User: A histidine sits among several others at this site on a bacterial HIT domain-containing protein. How does my nanobody meet it?

Target: MSAGEIPVEFVFESSNLFAIKDIAPQAPTHILIIPKAHHENAAELSVNAPGVLSEMHGAAAKIAVDLNLDGYRSVFNTGASAGQSVFHAHLHILSGRPFAWPPG

Starting nanobody: EVQLVESGGGLVQPGGSLRLSCAASGFTFSVYFMSWVRQAPGKGLEWIGRIYLEGTTKYNPSLKSLVTISRDNSKNTLYLQMNSLRAEDTATYYCATEYPSDSAPGFAYWGQGTTVTVSS

This is the structural model for those sequences.
């Protein structure tokens, strides 16, 4: 399959969430951690399903160990003005290159 | 190879109902949001609605009362139920995938479309 091929395996899966490689990676490691239930953004998650939000960060930590990451940047985009274009909460995990300030 | 194949289109009388299907293959259907979009002859694309991974839906407000989107992840199939069809619902109907990431394209893959003609 060519460019635009869709990931076929989970990096992580649990009852509430799953993790996959981003199809358009912005770093040598770019993982998406995604809750199965629909929430528009991390703000809604923190109010309506704080346990799931905690599990997503726990999954990030486990993935970092499993992939032997030196460090990683965790990103939620909340709202269109902050770059959110997919309105289902997802946590970006970025690793494998230097990250600076400003973040964007 | 990623494929999206719509079916169920055809000729229907005003006031009738129709159920369209979109069969998906070549990708992990259950991790993609799915949308229905239509294009009437000589007009632009009109978004109908989106269904999220577990079945939550959002609809174009102007079509909300006329359509129901559903999915069966075990069969890799997306459905569009349309009721009370009118002449202005004559269009080619497409299914499309959305990847659940801000860094990926919005509509990554499109089907070939199925044509619905509403006429007496």
């Amino acid at each position: 399959m060519s460019a635009g091929e869709i990931p076929v395996e989970f990096v992580f899966e649990s009852s509430n969430l799953f993790a996959i490689k981003d199809i358009a990676p912005q770093a040598p490691t770019h993982i998406l951690i995604i809750p199965k239930a629909h929430h528009e953004n991390a703000a809604e998650l923190s109010v309506n399903a704080p346990g799931v939000l905690s599990e997503m960060h726990g999954a990030a930590a486990k993935i970092a160990v499993d992939l032997n990451l030196d460090g990683y940047r965790s990103v939620f985009n909340t709202g269109a003005s902050a770059g959110q274009s997919v309105f289902h909460a997802h946590l970006h995990i970025l690793s494998g290159r230097p990250f600076a300030w400003p973040p964007g | 190879e990623v494929q999206l194949v719509e079916s169920g289109g055809g000729l229907v009388q005003p006031g009738g109902s129709l159920r369209l299907s979109c069969a998906a293959s070549g990708f992990t259907f259950s991790v993609y949001f799915m949308s229905w979009v239509r294009q009437a002859p000589g007009k632009g694309l009109e978004w109908i609605g989106r269904i999220y991974l577990e079945g939550t839906t959002k609809y174009n407000p102007s079509l909300k009362s006329l359509v129901t989107i559903s999915r069966d992840n075990s069969k890799n199939t997306l459905y569009l139920q349309m009721n009370s069809l009118r002449a202005e619902d004559t269009a080619t109907y497409y299914c499309a995938t959305e990847y659940p990431s801000d860094s990926a394209p919005g509509f990554a893959y499109w089907g070939q479309g199925t044509t619905v003609t509403v006429s007496s």

Reply: That histidine, target H90, hydrogen-bonds to D102 in the binder's CDR3. All structures and binding changes here are computed, with no measurement to confirm them. Numbering runs sequentially along each chain, without an antibody scheme.

User: What if the binder's CDR2 takes Y to L at position 52, L to R at 53 and E to D at 54?

Reply: Y52 touches target H38 and H88, L53 meets F18, and E54 contacts A37 and H38. Predicted binding is much weaker. No reliable pose emerges, so contacts cannot explain why.

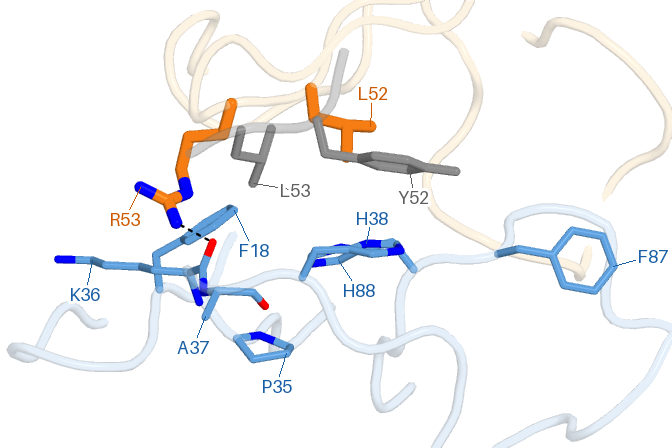
Y to L at 52 and L to R at 53 near target F18, H38 and H88, with old side chains gray, new ones orange and target residues blue. Each close-up shows one of several predicted models, with close polar atoms joined by dashes; the text follows the consensus of the predictions, so the two can differ.

User: And V to I at position 31 with F to T at 33, in CDR1?

Reply: V31 rests on target F10 and F18, and F33 on V86 and H88. The pair is expected to hurt. I31 adds target V8, but T33 has no lasting contact, so losing the ring may outweigh that gain.

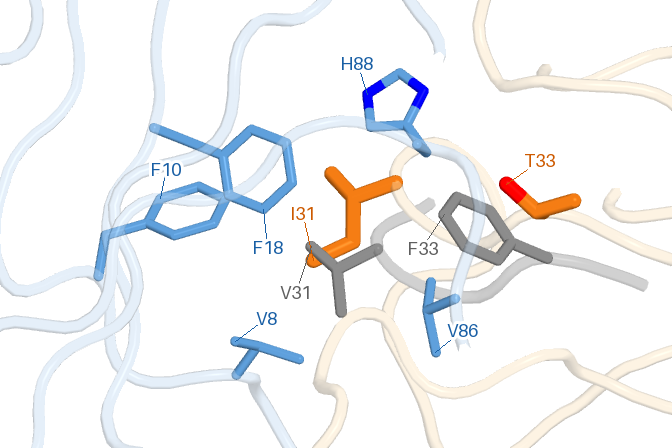
V to I at 31 and F to T at 33, near target F10 and H88.

User: What about V to L at position 31, T to V at 56 and P to I at 100?

Reply: V31 touches target F10 and F18, T56 in CDR2 meets H38, and P100 in CDR3 meets I34. This variant is predicted to bind far better and becomes the working design. The pose shifts: L31 adds target E13, V56 keeps H38, and I100 reaches F18, L32, I34 and H90. Fuller coverage of the hydrophobic strands probably helps, though no single mutation can be credited.

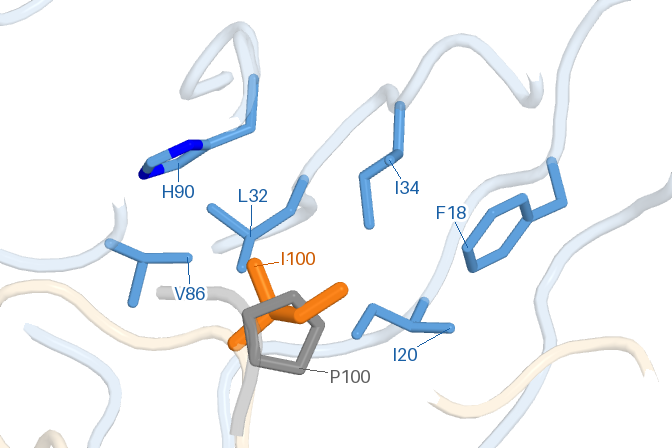
P to I at 100, near target F18, L32 and I34.

User: Y to F at position 99, D to N at 102 and S to T at 103, in CDR3?

Reply: Y99 contacts target I6, V8 and I23. D102 hydrogen-bonds to target N77, S85, V86, H90 and H92, and S103 to A24 and Q26. The calculation strongly disfavors this variant. F99 keeps only target I23, T103 adds D22, and N102 bonds only to G83 and H90. The thinner network at 102 is a plausible cause.

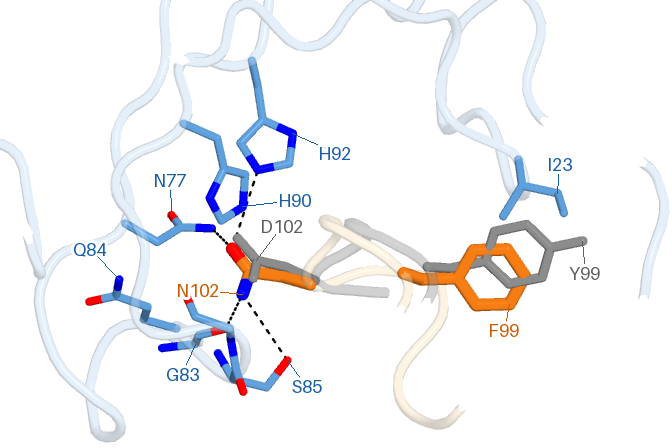
D to N at 102 and Y to F at 99, near target H90 and I23.

User: How about E to D at position 54 with Y to H at 99?

Reply: E54 now touches only target A37, while Y99 bonds to the I6 backbone and lies against V8 and I23. Predicted binding is stronger, and both mutations carry forward. H99 keeps just target I23, while D54 touches A37 and bonds to the H38 backbone. The shorter acid may suit the shifted pose, but its effect is not isolated.

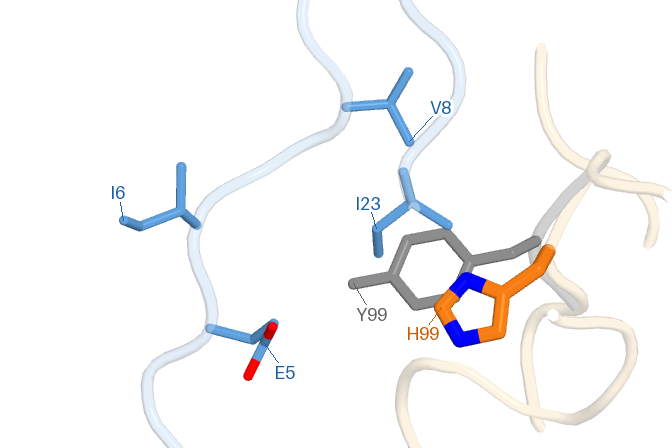
Y to H at 99, near target I6, V8 and I23.

User: S to N at position 101?

Reply: S101, in CDR3, hydrogen-bonds to target D22. The mutation is predicted to be damaging. N101 contacts target I23 and S85 instead, which apparently does not repay the lost bond.

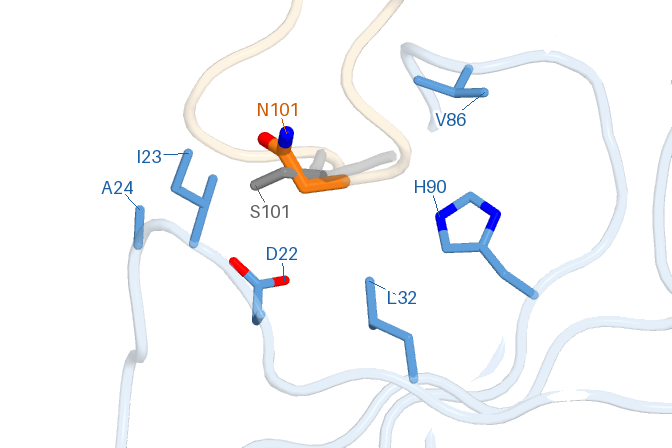
S to N at 101, near target D22 and I23.

User: Y to R at position 52, V to T at 56 and A to L at 104?

Reply: Y52 lies against target H38 and H88 and now bonds to the F87 backbone. V56 touches target H38, and A104 grazes I23 and A24. This variant is predicted to bind much worse. L104 makes fuller contact, but R52 retains only target H38, T56 just brushes it, and binder K58 loses its salt bridge to target E40. The CDR2 losses probably dominate.

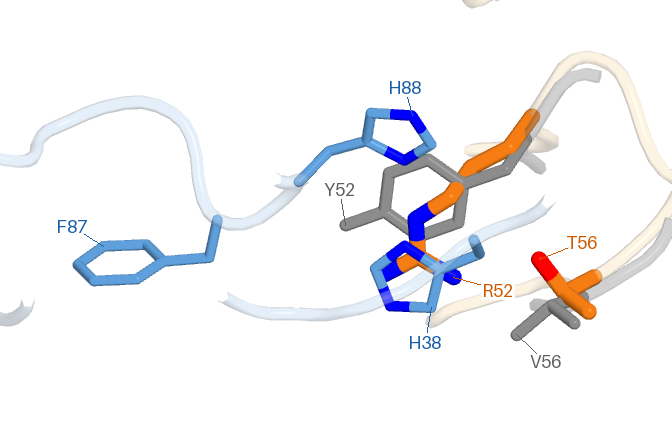
Y to R at 52 and V to T at 56, near target H38 and H88.

User: I to L at position 100 with S to R at 101?

Reply: I100 sits on target F18 and I34, and S101 bonds to D22. The pair is expected to hurt badly. L100 adds target I20, while R101 lies along D22, I23 and A24 without the D22 hydrogen bond. Binder D102 loses packing against target H90 and H92, suggesting a displaced loop.

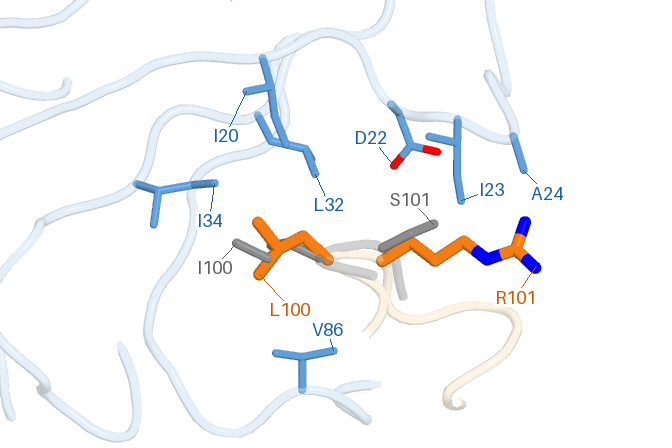
S to R at 101 and I to L at 100, near target D22 and I34.

User: What does Y to L at position 52 do alone?

Reply: Y52 engages target H38, F87 and H88. Predicted binding is far weaker. Leucine keeps only H38, so tyrosine's ring and hydroxyl both seem useful against these loops.

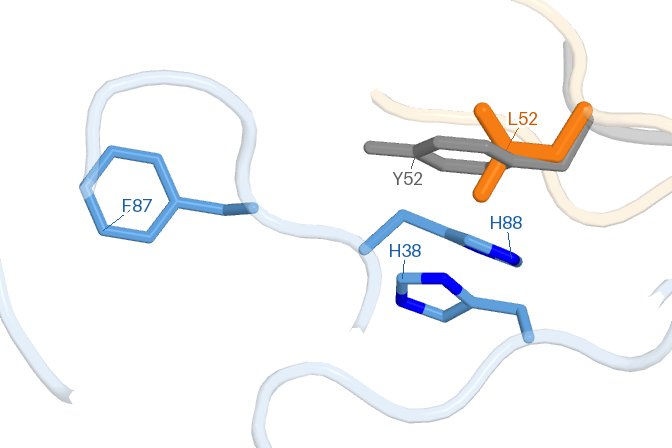
Y to L at 52, near target H38, F87 and H88.

User: S to Q at position 101?

Reply: The serine bonds to target D22. Glutamine is disfavored by the calculation. It rests against target D22, I23 and L32 without that bond, and binder S103 loses its bond to target Q26. Glutamine may be too long here.

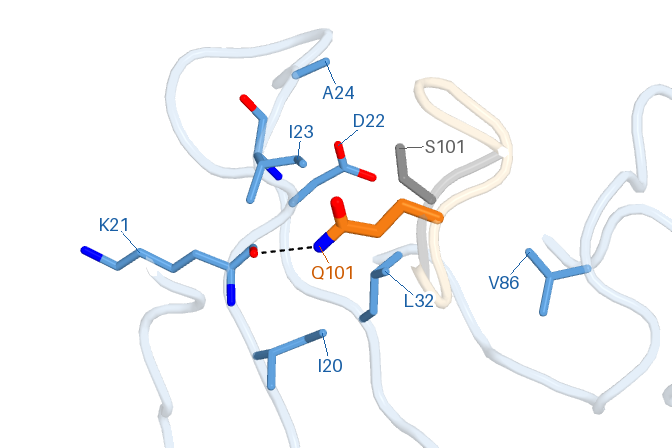
S to Q at 101, near target D22, I23 and L32.

User: Y to N at position 52 with D to N at 102?

Reply: Y52 meets target H38, F87 and H88, while D102 holds the network around H90. The combination is predicted to be very damaging. Its pose is too uncertain to read, though disturbing both contact clusters could explain the result.

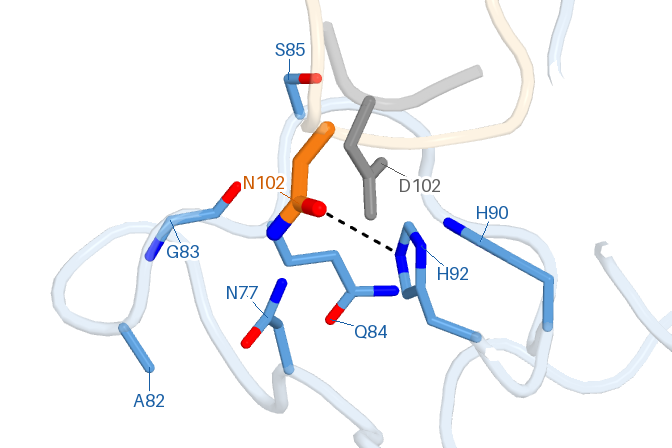
D to N at 102, near target N77, H90 and H92.

User: F to Y at position 33, I to L at 100 and D to T at 102?

Reply: F33 touches target H88, I100 covers F18 and I34, and D102 bonds around H90. The variant is predicted to bind far worse. Without a dependable pose, blaming the lost carboxylate is only a guess.

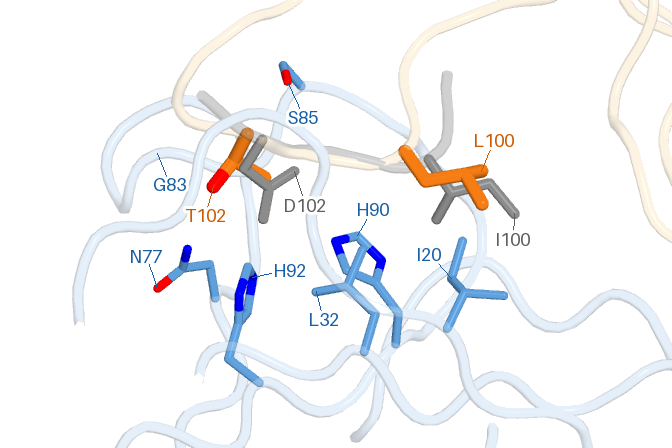
D to T at 102 and I to L at 100, near target H90 and L32.

User: S to V at position 101?

Reply: Serine's partner is again target D22. Valine is expected to hurt. It touches only target I23, and its side chain cannot hydrogen-bond. Every replacement here loses the D22 bond, which suggests a small hydroxyl fits best.

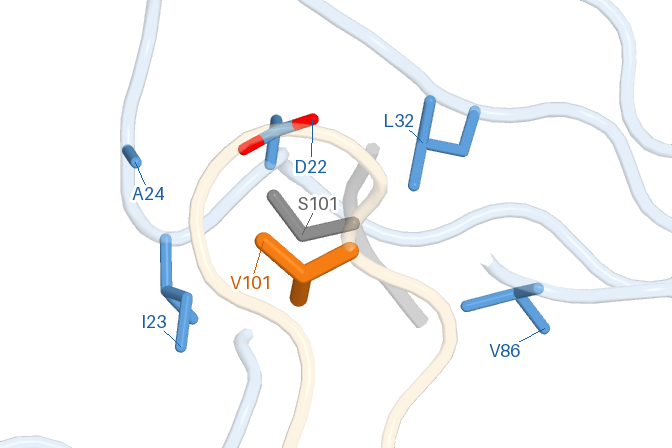
S to V at 101, near target D22 and I23.

User: S to K at position 103?

Reply: S103 bonds to target Q26. Lysine is predicted to be tolerated, with little change, so the working design keeps serine. K103 leans on target A24 instead, implying that the Q26 bond is replaceable.

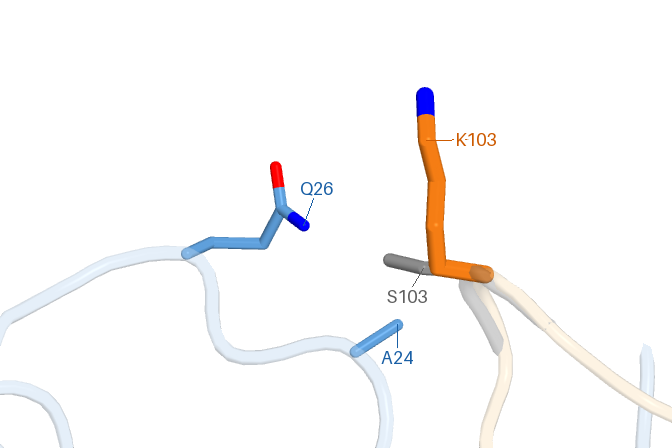
S to K at 103, near target A24 and Q26.

User: A to G at position 108?

Reply: A108, in CDR3, has no consistent target contact. Glycine is strongly favored by the calculation and joins the working design. It only grazes target E5, but binder H99 now hydrogen-bonds to E5, and binder A104 settles against target I23. Glycine's backbone freedom may let the loop seat better.

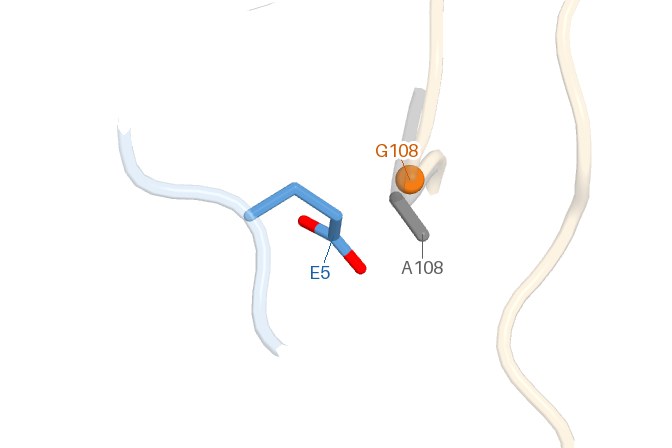
A to G at 108, near target E5.

User: L to I at position 31, H to Y at 99 and G to A at 108?

Reply: L31 touches target F10, E13 and F18, H99 meets E5 and I23, and G108 skims E5. Predicted binding is much weaker. I31 loses target E13, Y99 loses E5, and A108 only brushes G4 and I6. Undoing the CDR3 arrangement likely contributes.

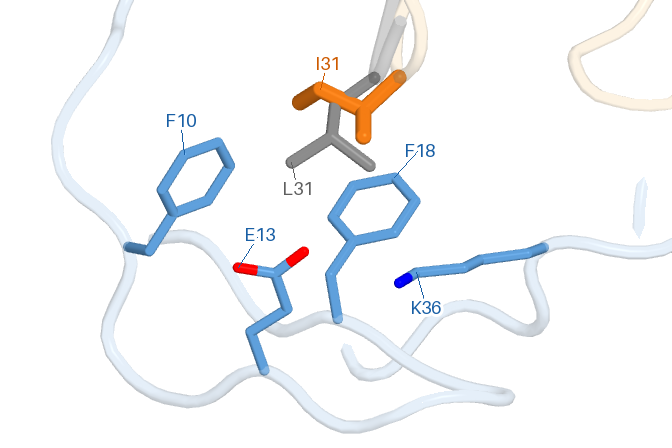
L to I at 31, near target F10, E13 and F18.

User: Which design is best overall?

Reply: The working design with L31, D54, V56, H99, I100 and G108 has a confidently modelled interface and is predicted to bind far better than the start.

Final nanobody: EVQLVESGGGLVQPGGSLRLSCAASGFTFSLYFMSWVRQAPGKGLEWIGRIYLDGVTKYNPSLKSLVTISRDNSKNTLYLQMNSLRAEDTATYYCATEHISDSAPGFGYWGQGTTVTVSS

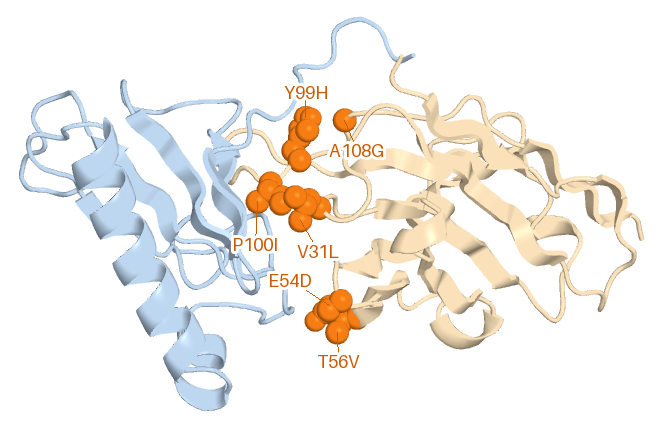
The final complex, with the target pale blue, the binder pale orange and the mutated side chains as orange spheres.

User: What does this target want from a binder?

Reply: The predictions favor aspartate at 102 for the polar pocket around target H90, tyrosine at 52 against H38, F87 and H88, and serine at 101 for D22. They also favor glycine at 108, apparently helping binder H99 reach target E5.

For packing, they favor leucine at 31 by target F10 and F18, isoleucine at 100 on F18 and I34, and phenylalanine at 33 against H88, with binder D54 and V56 beside target H38. These preferences, like those at 99 and 102, rest on combined mutations.

Position 103 is predicted to tolerate lysine, but the calculations argue against enlarging 101, replacing the tyrosine at 52 or removing the charge at 102.